Student: How can a nanobody grip a site where greasy leucines lie among acidic side chains and lysines? The target is a LuxR family transcriptional regulator from Filimonas, possibly just one domain.

Target: MEKALRKQLIEEAKNKKSVMGVLSLKNTLTGKQYIEGSLNTDALVNRIRFSLKNGLLKNEALQKDWQELGESCFVFEVVHIVKRDEKLYTNYSKEIQKATTAVIAQQIISNGLLYNEL

Starting nanobody: QVQLQESGGGLVQAGGSLRLSCTYSGQTSSITAMGWFRQAPGKERETVATINFLDGSTQYADAVKGRFTISRDNAKDTVYLEMNSLKPEDTAVYYCASANLLSRSSERINWGQGTQVTVSS

Predicted structure:
């Protein structure tokens, strides 16, 4: 009679799925955004935050503003979710790249500032 | 380029009020936003409040919502921070900052000198 335990383990796996999609890191003073797609947006947030705290981010403008304005001036947000489809083995990297390009294009169309080098 | 001059800091008892002023001068037509930041000893600088010059929208840190108000007086080239119901935790050096658009994709942050706010219990 272990069906309840098995069901609980399945629910825990479902609740721990990482979100795929497009991340924004927004400077709340200027509105300037850094846009990056990821198969695991939680891991991406952790890597960017670690790099910024240690002065290691390659994007020099973002690194400079982070150090100057402080972490509390910045907000991480997933701005587009790419859903998993277990019936189809889709090339999720390509879908994420398309979504990232679209988010960047929309920011450009709205005259928004970007940390992304184009 | 842009000069920012803060005033209005000082010592106040808990529950009291202060109004900070930040007067901006120089190449001010490029300013797109201004904000108040604060830094307590041994802590990282944190955002207190911002005001967007294009649409007038404001943002506040959770810790100050309902107690602090940022505002702009265009005639006096001044941004204010009205601070009410002050707490000892609000003790910090308060800095004014401006975001200045240099080009379509480039901006500069300018800082005031800071003004000390001390809230005694």
């Amino acid at each position: 009679m272990e069906k309840a335990l098995r069901k609980q383990l399945i629910e825990e796996a479902k609740n721990k799925k990482s979100v795929m999609g497009v991340l924004s890191l927004k400077n709340t003073l200027t509105g300037k955004q850094y846009i990056e797609g990821s198969l695991n947006t939680d891991a991406l947030v952790n890597r960017i935050r670690f790099s910024l705290k240690n002065g290691l981010l390659k994007n020099e403008a973002l690194q400079k503003d982070w150090q100057e304005l402080g972490e509390s001036c910045f907000v991480f947000e997933v701005v587009h979710i790419v859903k998993r489809d277990e019936k189809l083995y889709t090339n999720y990297s390509k879908e994420i790249q398309k979504a990232t390009t679209a988010v960047i294009a929309q920011q450009i169309i709205s005259n928004g500032l970007l940390y992304n080098e184009l | 380029q842009v000069q920012l001059q803060e005033s209005g800091g000082g010592l106040v008892q808990a529950g009291g009020s202060l109004r900070l002023s930040c007067t901006y001068s120089g190449q001010t037509s490029s300013i797109t936003a201004m904000g108040w930041f604060r830094q307590a000893p041994g802590k990282e600088r944190e955002t207190v409040a911002t005001i967007n010059f294009l649409d007038g929208s404001t943002q506040y840190a959770d810790a100050v919502k309902g107690r602090f108000t940022i505002s702009r007086d265009n005639a006096k080239d001044t941004v204010y921070l009205e601070m009410n119901s002050l707490k000892p935790e609000d003790t910090a050096v308060y800095y004014c900052a401006s975001a200045n658009l240099l080009s379509r994709s480039s901006e500069r942050i300018n800082w005031g000198q800071g003004t000390q706010v001390t809230v005694s219990s």

Tutor: It has to cover nonpolar surface while accommodating the nearby charges. Every structure and binding outcome here is computed rather than measured. Numbering is sequential along each chain. Substitutions are always in the binder, made on the best design so far, the template.

Student: Ala99 in CDR3 rests against target Leu29. What does Ala99 to Thr do to binding?

Tutor: It is predicted to impair binding. Threonine reaches target Thr30 as well as Leu29, but its branch may crowd that loop.

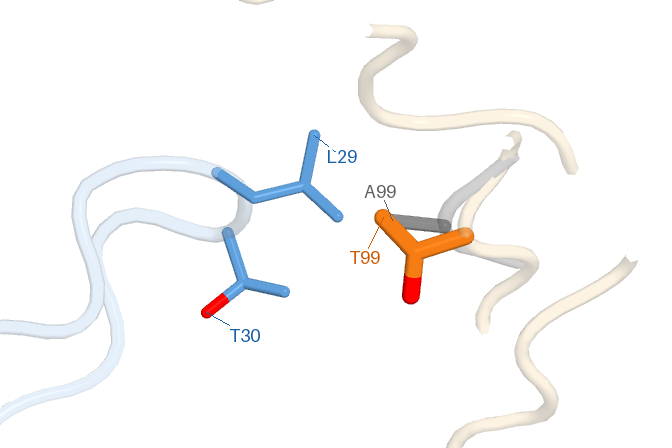
Ala99 to Thr beside target Leu29 and Thr30, with the old side chain gray, the new one orange and target residues blue. Here and below, any dashes link polar atoms that lie close in one sampled model; some don't hold up in repeat predictions, and the text doesn't count them.

Student: Arg104 hydrogen-bonds to target Asn111, while Glu107 forms a salt bridge with target Lys32 near the like-charged Asp65. Does Arg104 to Tyr with Glu107 to Asn improve attachment?

Tutor: No, predicted attachment is about as before, so the template stays. Both replacements only graze the target, suggesting those polar links are dispensable.

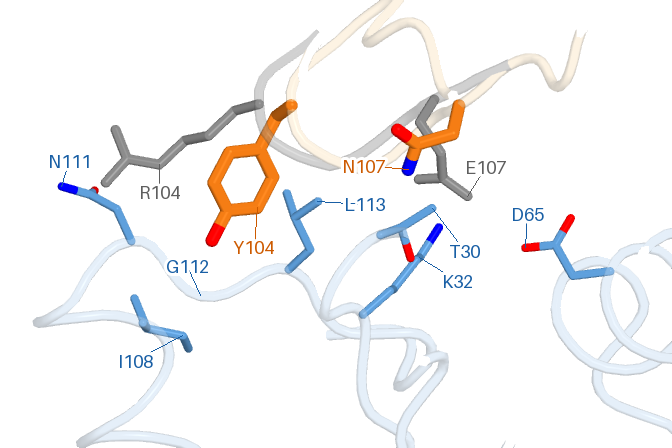
Arg104 to Tyr and Glu107 to Asn, with target Lys32, Asp65 and Asn111.

Student: Gly35 brushes target Leu29. Claim: Gly35 to Asn, Arg104 to His and Glu107 to Leu together leave binding about equal. True or false?

Tutor: False; modelled binding is far worse. No reliable pose emerges, and the blame cannot be divided.

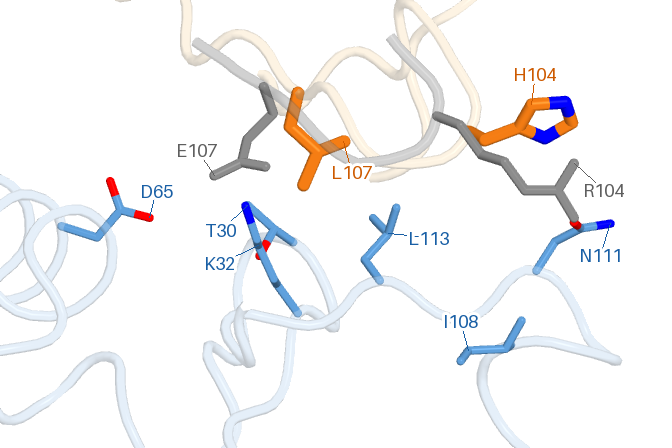
Arg104 to His and Glu107 to Leu, with target Lys32, Asn111 and Leu113.

Student: Ala97 has no stable target contact. Is Ala97 to Ser beneficial, detrimental or neutral?

Tutor: Neutral in the prediction, and not kept. Serine skims target Leu29, apparently adding little.

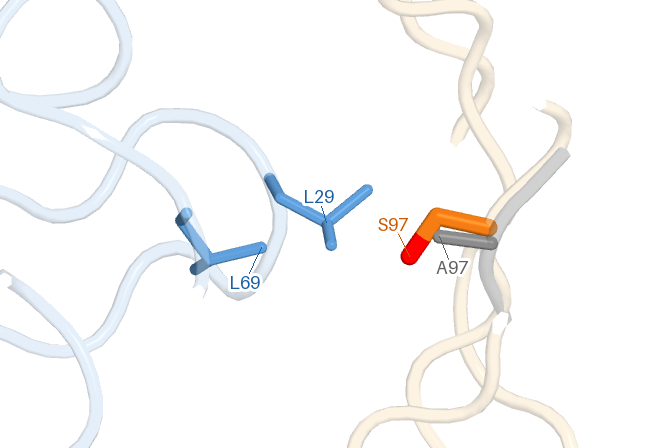
Ala97 to Ser near target Leu29 and Leu69.

Student: Ile109 lies against Glu68 and Leu69 on a target helix. With Ile109 to Val and Arg104 to Lys, is binding tightened or loosened?

Tutor: Greatly loosened, by the look of the prediction, with no dependable pose. Valine is one carbon smaller and may underfill the contact, though it is not tested alone.

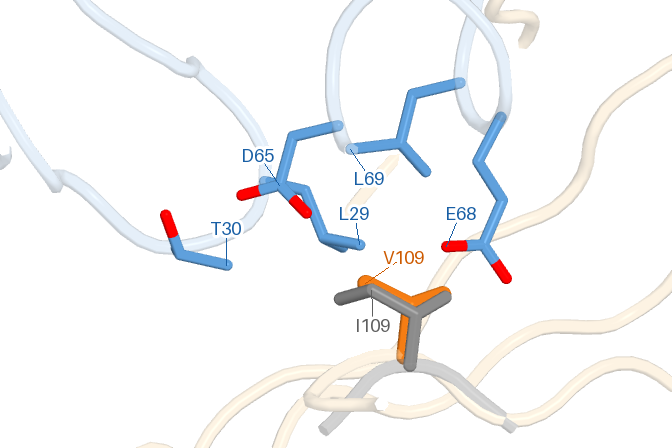
Ile109 to Val, overlaid on the template's pose, near target Glu68 and Leu69.

Student: Ala33 in CDR1 touches target Leu29. What do Ala33 to Ile, Arg104 to Gln and Ile109 to Arg do together?

Tutor: They impair predicted binding and leave the placement uncertain. Bulk at 33 or a charge beside target Leu69 could be responsible.

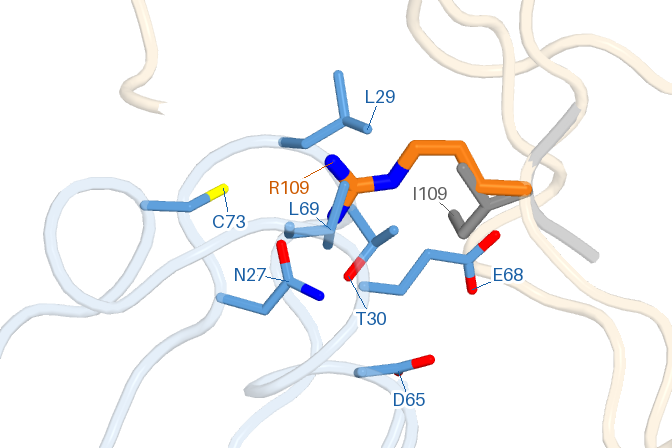
Ile109 to Arg, overlaid on the template's pose, near target Asp65, Glu68 and Leu69.

Student: At that same Leu29 contact, does Ala33 to Trp alone make the binder attach better?

Tutor: No, it is expected to attach far less well. There is no trustworthy pose; the large indole ring probably lacks room.

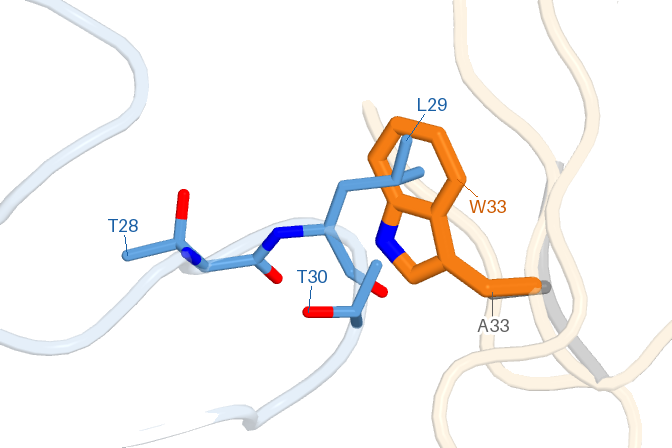
Ala33 to Trp, overlaid on the template's pose, beside target Thr28, Leu29 and Thr30.

Student: Ser106 makes no lasting target contact. Claim: the Ser106 to Asn variant and the template bind about equally.

Tutor: False; the variant is predicted to bind better and becomes the template. Asparagine makes no lasting contact either, and binder Ser105 loses its backbone hydrogen bond to target Lys32. The contacts do not explain the gain.

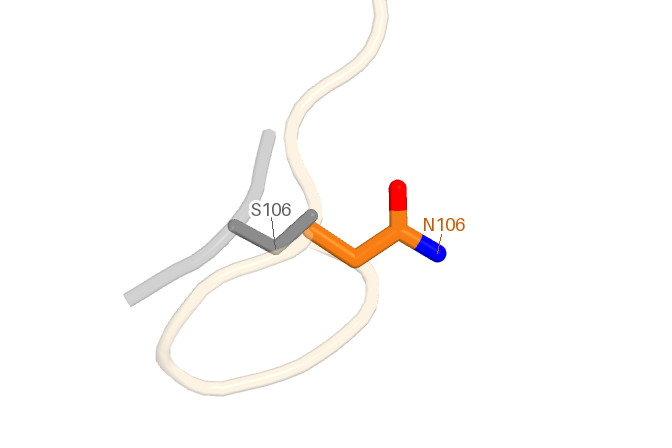
Ser106 to Asn, with no target residue close enough to draw.

Student: Ala33 meets target Leu29, Glu107 pairs with target Lys32, and Asn100 has no steady partner. Which label fits Ala33 to Gly, Asn100 to Thr and Glu107 to Tyr?

Tutor: Detrimental, as modelled. Gly33 scarcely reaches Leu29, Thr100 stays unengaged, and Tyr107 leans on target Thr30 without the salt bridge. Binder Thr47 gains packing on target Ser72 and Cys73, binder Thr50 bonds to target Thr28's backbone, and binder Trp111 loses packing on target Glu68. No single cause is isolated.

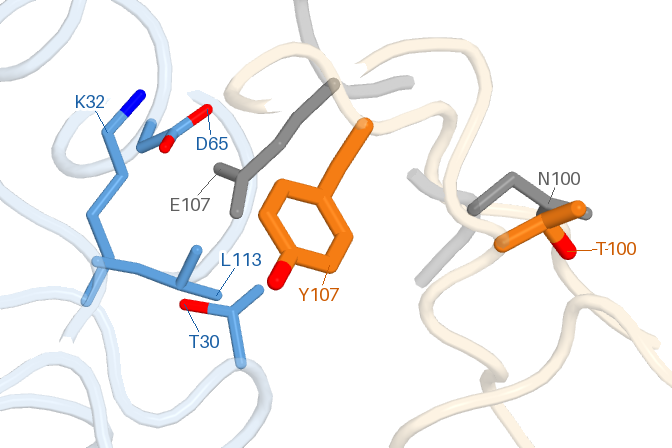
Glu107 to Tyr and Asn100 to Thr, with target Thr30, Lys32 and Leu113.

Student: Arg108 also lacks a steady target partner. Does Arg108 to Lys with Ala33 to Gly tighten or loosen binding?

Tutor: Seemingly neither, in the prediction, so the template stands. Lys108 stays unengaged, and binder Gly33, Thr47, Thr50 and Trp111 behave as in the previous variant. That points to position 100 or 107 for the previous loss.

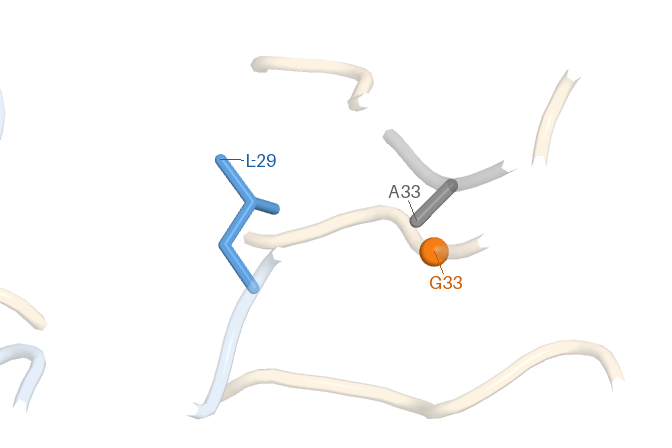
Ala33 to Gly beside target Leu29.

Student: What does Glu107 to Leu do alone, replacing the partner of target Lys32?

Tutor: It severely impairs computed binding, leaving no credible pose. Since the Asn107 variant tolerates losing the salt bridge, leucine's shape may be the trouble.

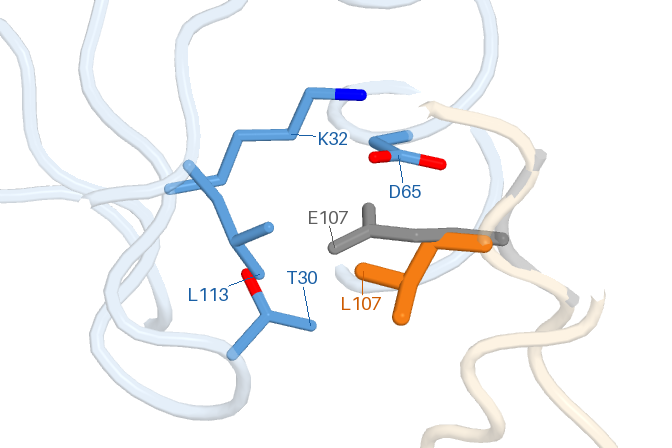
Glu107 to Leu, overlaid on the template's pose, near target Lys32 and Asp65.

Student: Ala99 contacts target Leu29, and Leu101 contacts target Leu113. After Ala99 to Leu and Leu101 to Ile, is attachment better?

Tutor: No, predicted attachment is far poorer, with the pose unresolved. Crowding at 99 would fit the threonine result, although Ile101 may contribute.

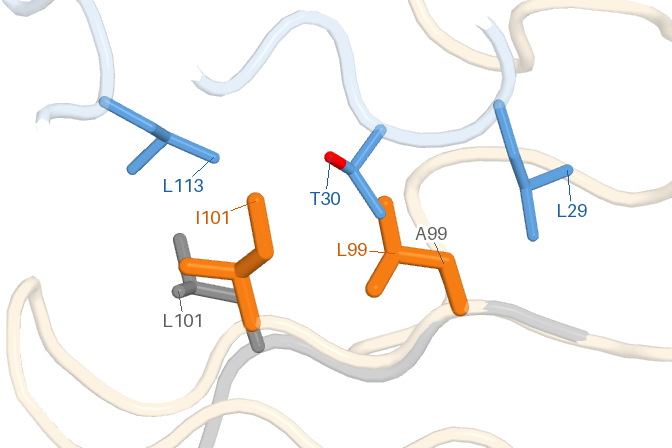
Ala99 to Leu and Leu101 to Ile, overlaid on the template's pose, near target Leu29 and Leu113.

Student: Take Ala97 to Ser, Ala99 to Gly and Glu107 to Val, altering contacts with target Leu29 and Lys32. Claim: binding stays about equal.

Tutor: False; the variant is computed to bind far worse. Without a reliable pose, contacts cannot say why.

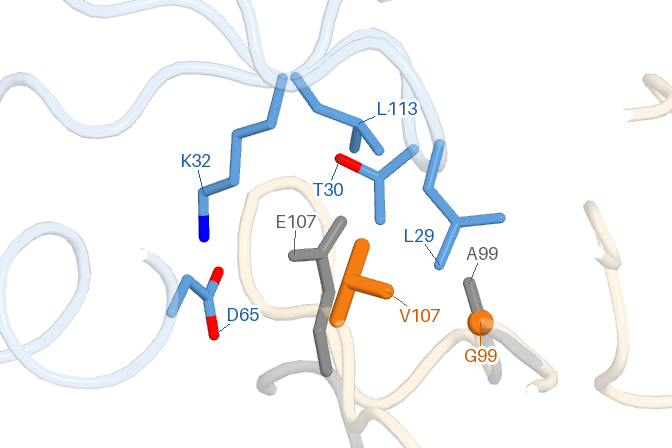
Ala99 to Gly and Glu107 to Val, overlaid on the template's pose, near target Leu29 and Lys32.

Student: Arg104 now only grazes target Ile108 and Leu113, while Ile109 still lies against the target helix. Choose a label for Arg104 to Gly with Ile109 to Asn.

Tutor: Strongly detrimental in the prediction, with no settled placement. A polar amide probably suits target Leu69 poorly, and glycine could also slacken CDR3.

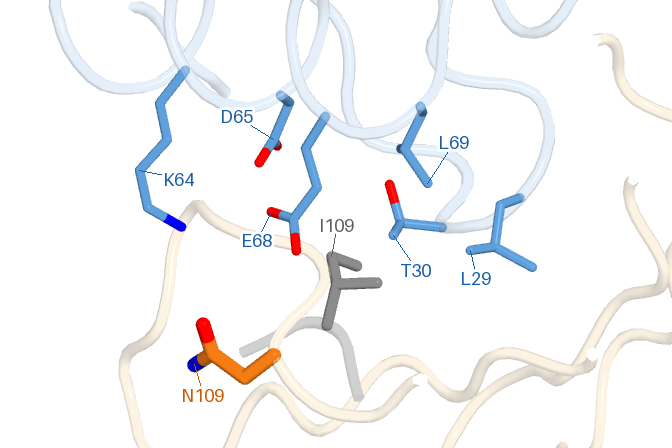
Ile109 to Asn, overlaid on the template's pose, near target Glu68 and Leu69.

Student: Ala33 and Ala99 both touch target Leu29. With Ala33 to Gly, Ala99 to Gly and Arg108 to Lys, is binding tightened or loosened?

Tutor: Tightened, by the look of the model, and all three enter the template. The glycines only brush Leu29, and Lys108 has no steady contact. Binder Thr32 gains packing on target Leu113, and binder Thr47 on target Ser72 and Cys73, while binder Trp111 loses it on target Glu68. The other two substitutions are neutral as a pair, so Gly99 appears decisive in this setting, perhaps letting the target loop settle closer.

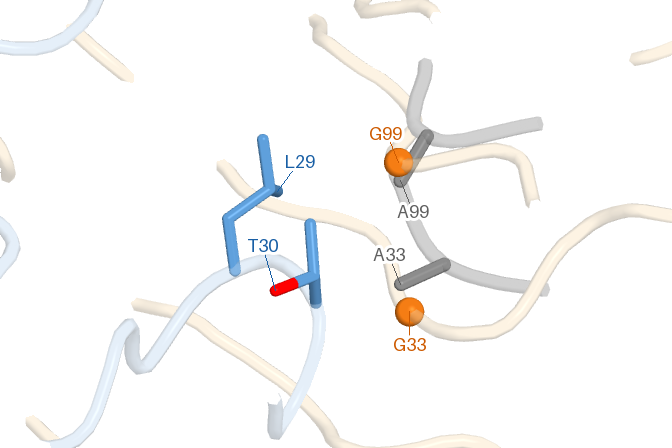
Ala33 to Gly and Ala99 to Gly beside target Leu29 and Thr30.

Student: In this template Arg104 just skims target Leu118. What does Arg104 to Lys do?

Tutor: It leaves predicted binding about unchanged and is not kept. Lysine finds no stable partner, though binder Thr47 gains a hydrogen bond to target Ser72's backbone. This tolerance suggests Val109 drives the earlier loss alongside Lys104.

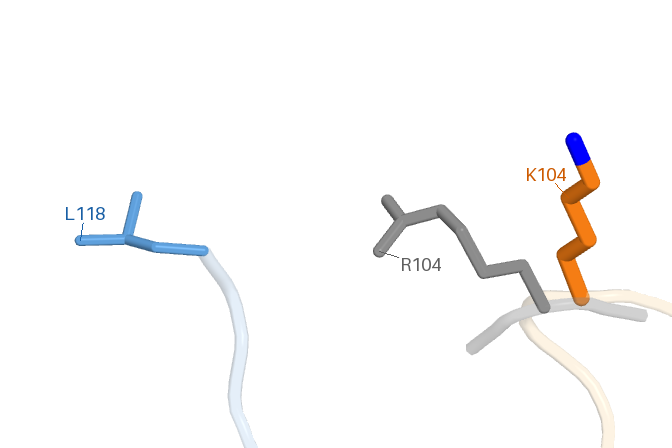
Arg104 to Lys near target Leu118.

Student: Binder Thr32 bonds to target Thr30's backbone and touches Leu113. Binder Thr50 hydrogen-bonds to target Thr28, and Ile109 covers target Leu29, Glu68 and Leu69. Do Thr32 to Asn, Thr50 to Val and Ile109 to Tyr improve attachment?

Tutor: No, modelled attachment is far weaker, and no convincing pose remains. Valine lacks threonine's hydroxyl and tyrosine may be too large, but any of the three could matter.

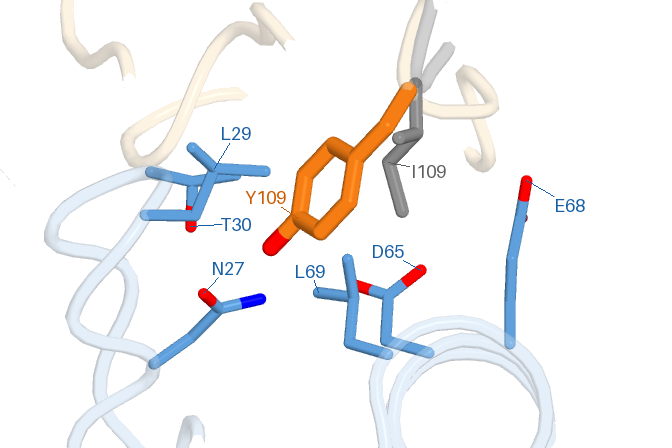
Ile109 to Tyr, overlaid on the template's pose, near target Leu29, Glu68 and Leu69.

Student: Leu54 has no regular target contact, and Glu107 still pairs with target Lys32 near Asp65. Claim: Leu54 to Val with Glu107 to Val leaves binding about equal.

Tutor: False; the variant is predicted to bind better, and both are kept. Val54 remains unengaged, while Val107 nestles against target Thr30 and Lys32. Binder Ser105 regains its backbone bond to Lys32 and adds a hydrogen bond to target Leu114's backbone. Compact packing and relief of repulsion from Asp65 may outweigh the salt bridge, though Val54's share is unknown. Val107 also appears in a far worse variant, so its surroundings seem to matter.

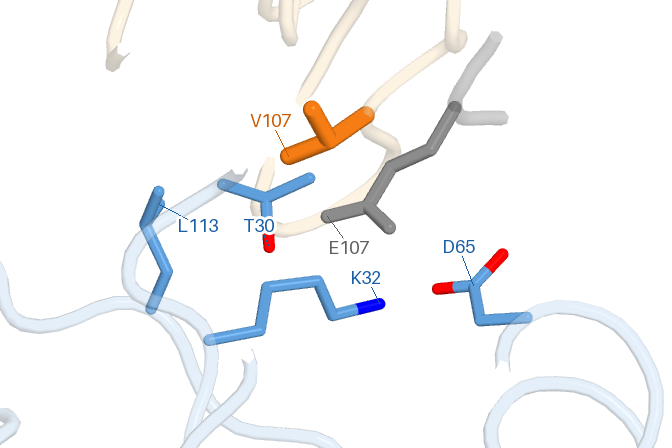
Glu107 to Val with target Thr30, Lys32 and Asp65.

Student: Which design is best overall?

Tutor: That one, with a confidently modelled interface and far better predicted binding than the start. It carries Gly33, Val54, Gly99, Asn106, Val107 and Lys108.

Final nanobody: QVQLQESGGGLVQAGGSLRLSCTYSGQTSSITGMGWFRQAPGKERETVATINFVDGSTQYADAVKGRFTISRDNAKDTVYLEMNSLKPEDTAVYYCASGNLLSRSNVKINWGQGTQVTVSS

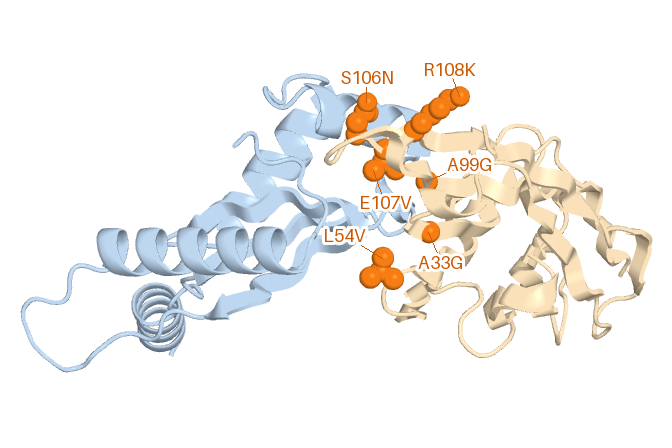
The final complex, with the target pale blue, the binder pale orange and side chains that differ from the start as orange spheres.

Student: What does this target want from a binder?

Tutor: The predictions favor room for target Leu29, with glycines at binder positions 33 and 99 and nonpolar packing from binder Phe37, Ala97 and Ile109. Along the target helix, they favor keeping binder Ile109 and Trp111 against Leu69, with hydrogen bonds from framework Arg45, Thr47 and Trp111. Small polar binder residues, Thr32, Thr50 and Ser105, bond to the target's loops. Position 104 seems tolerant, and 107 can take compact valine in suitable surroundings. The predictions disfavor bulk at 33 or 99, leucine at 107 and, judging only from combined substitutions, replacing Ile109.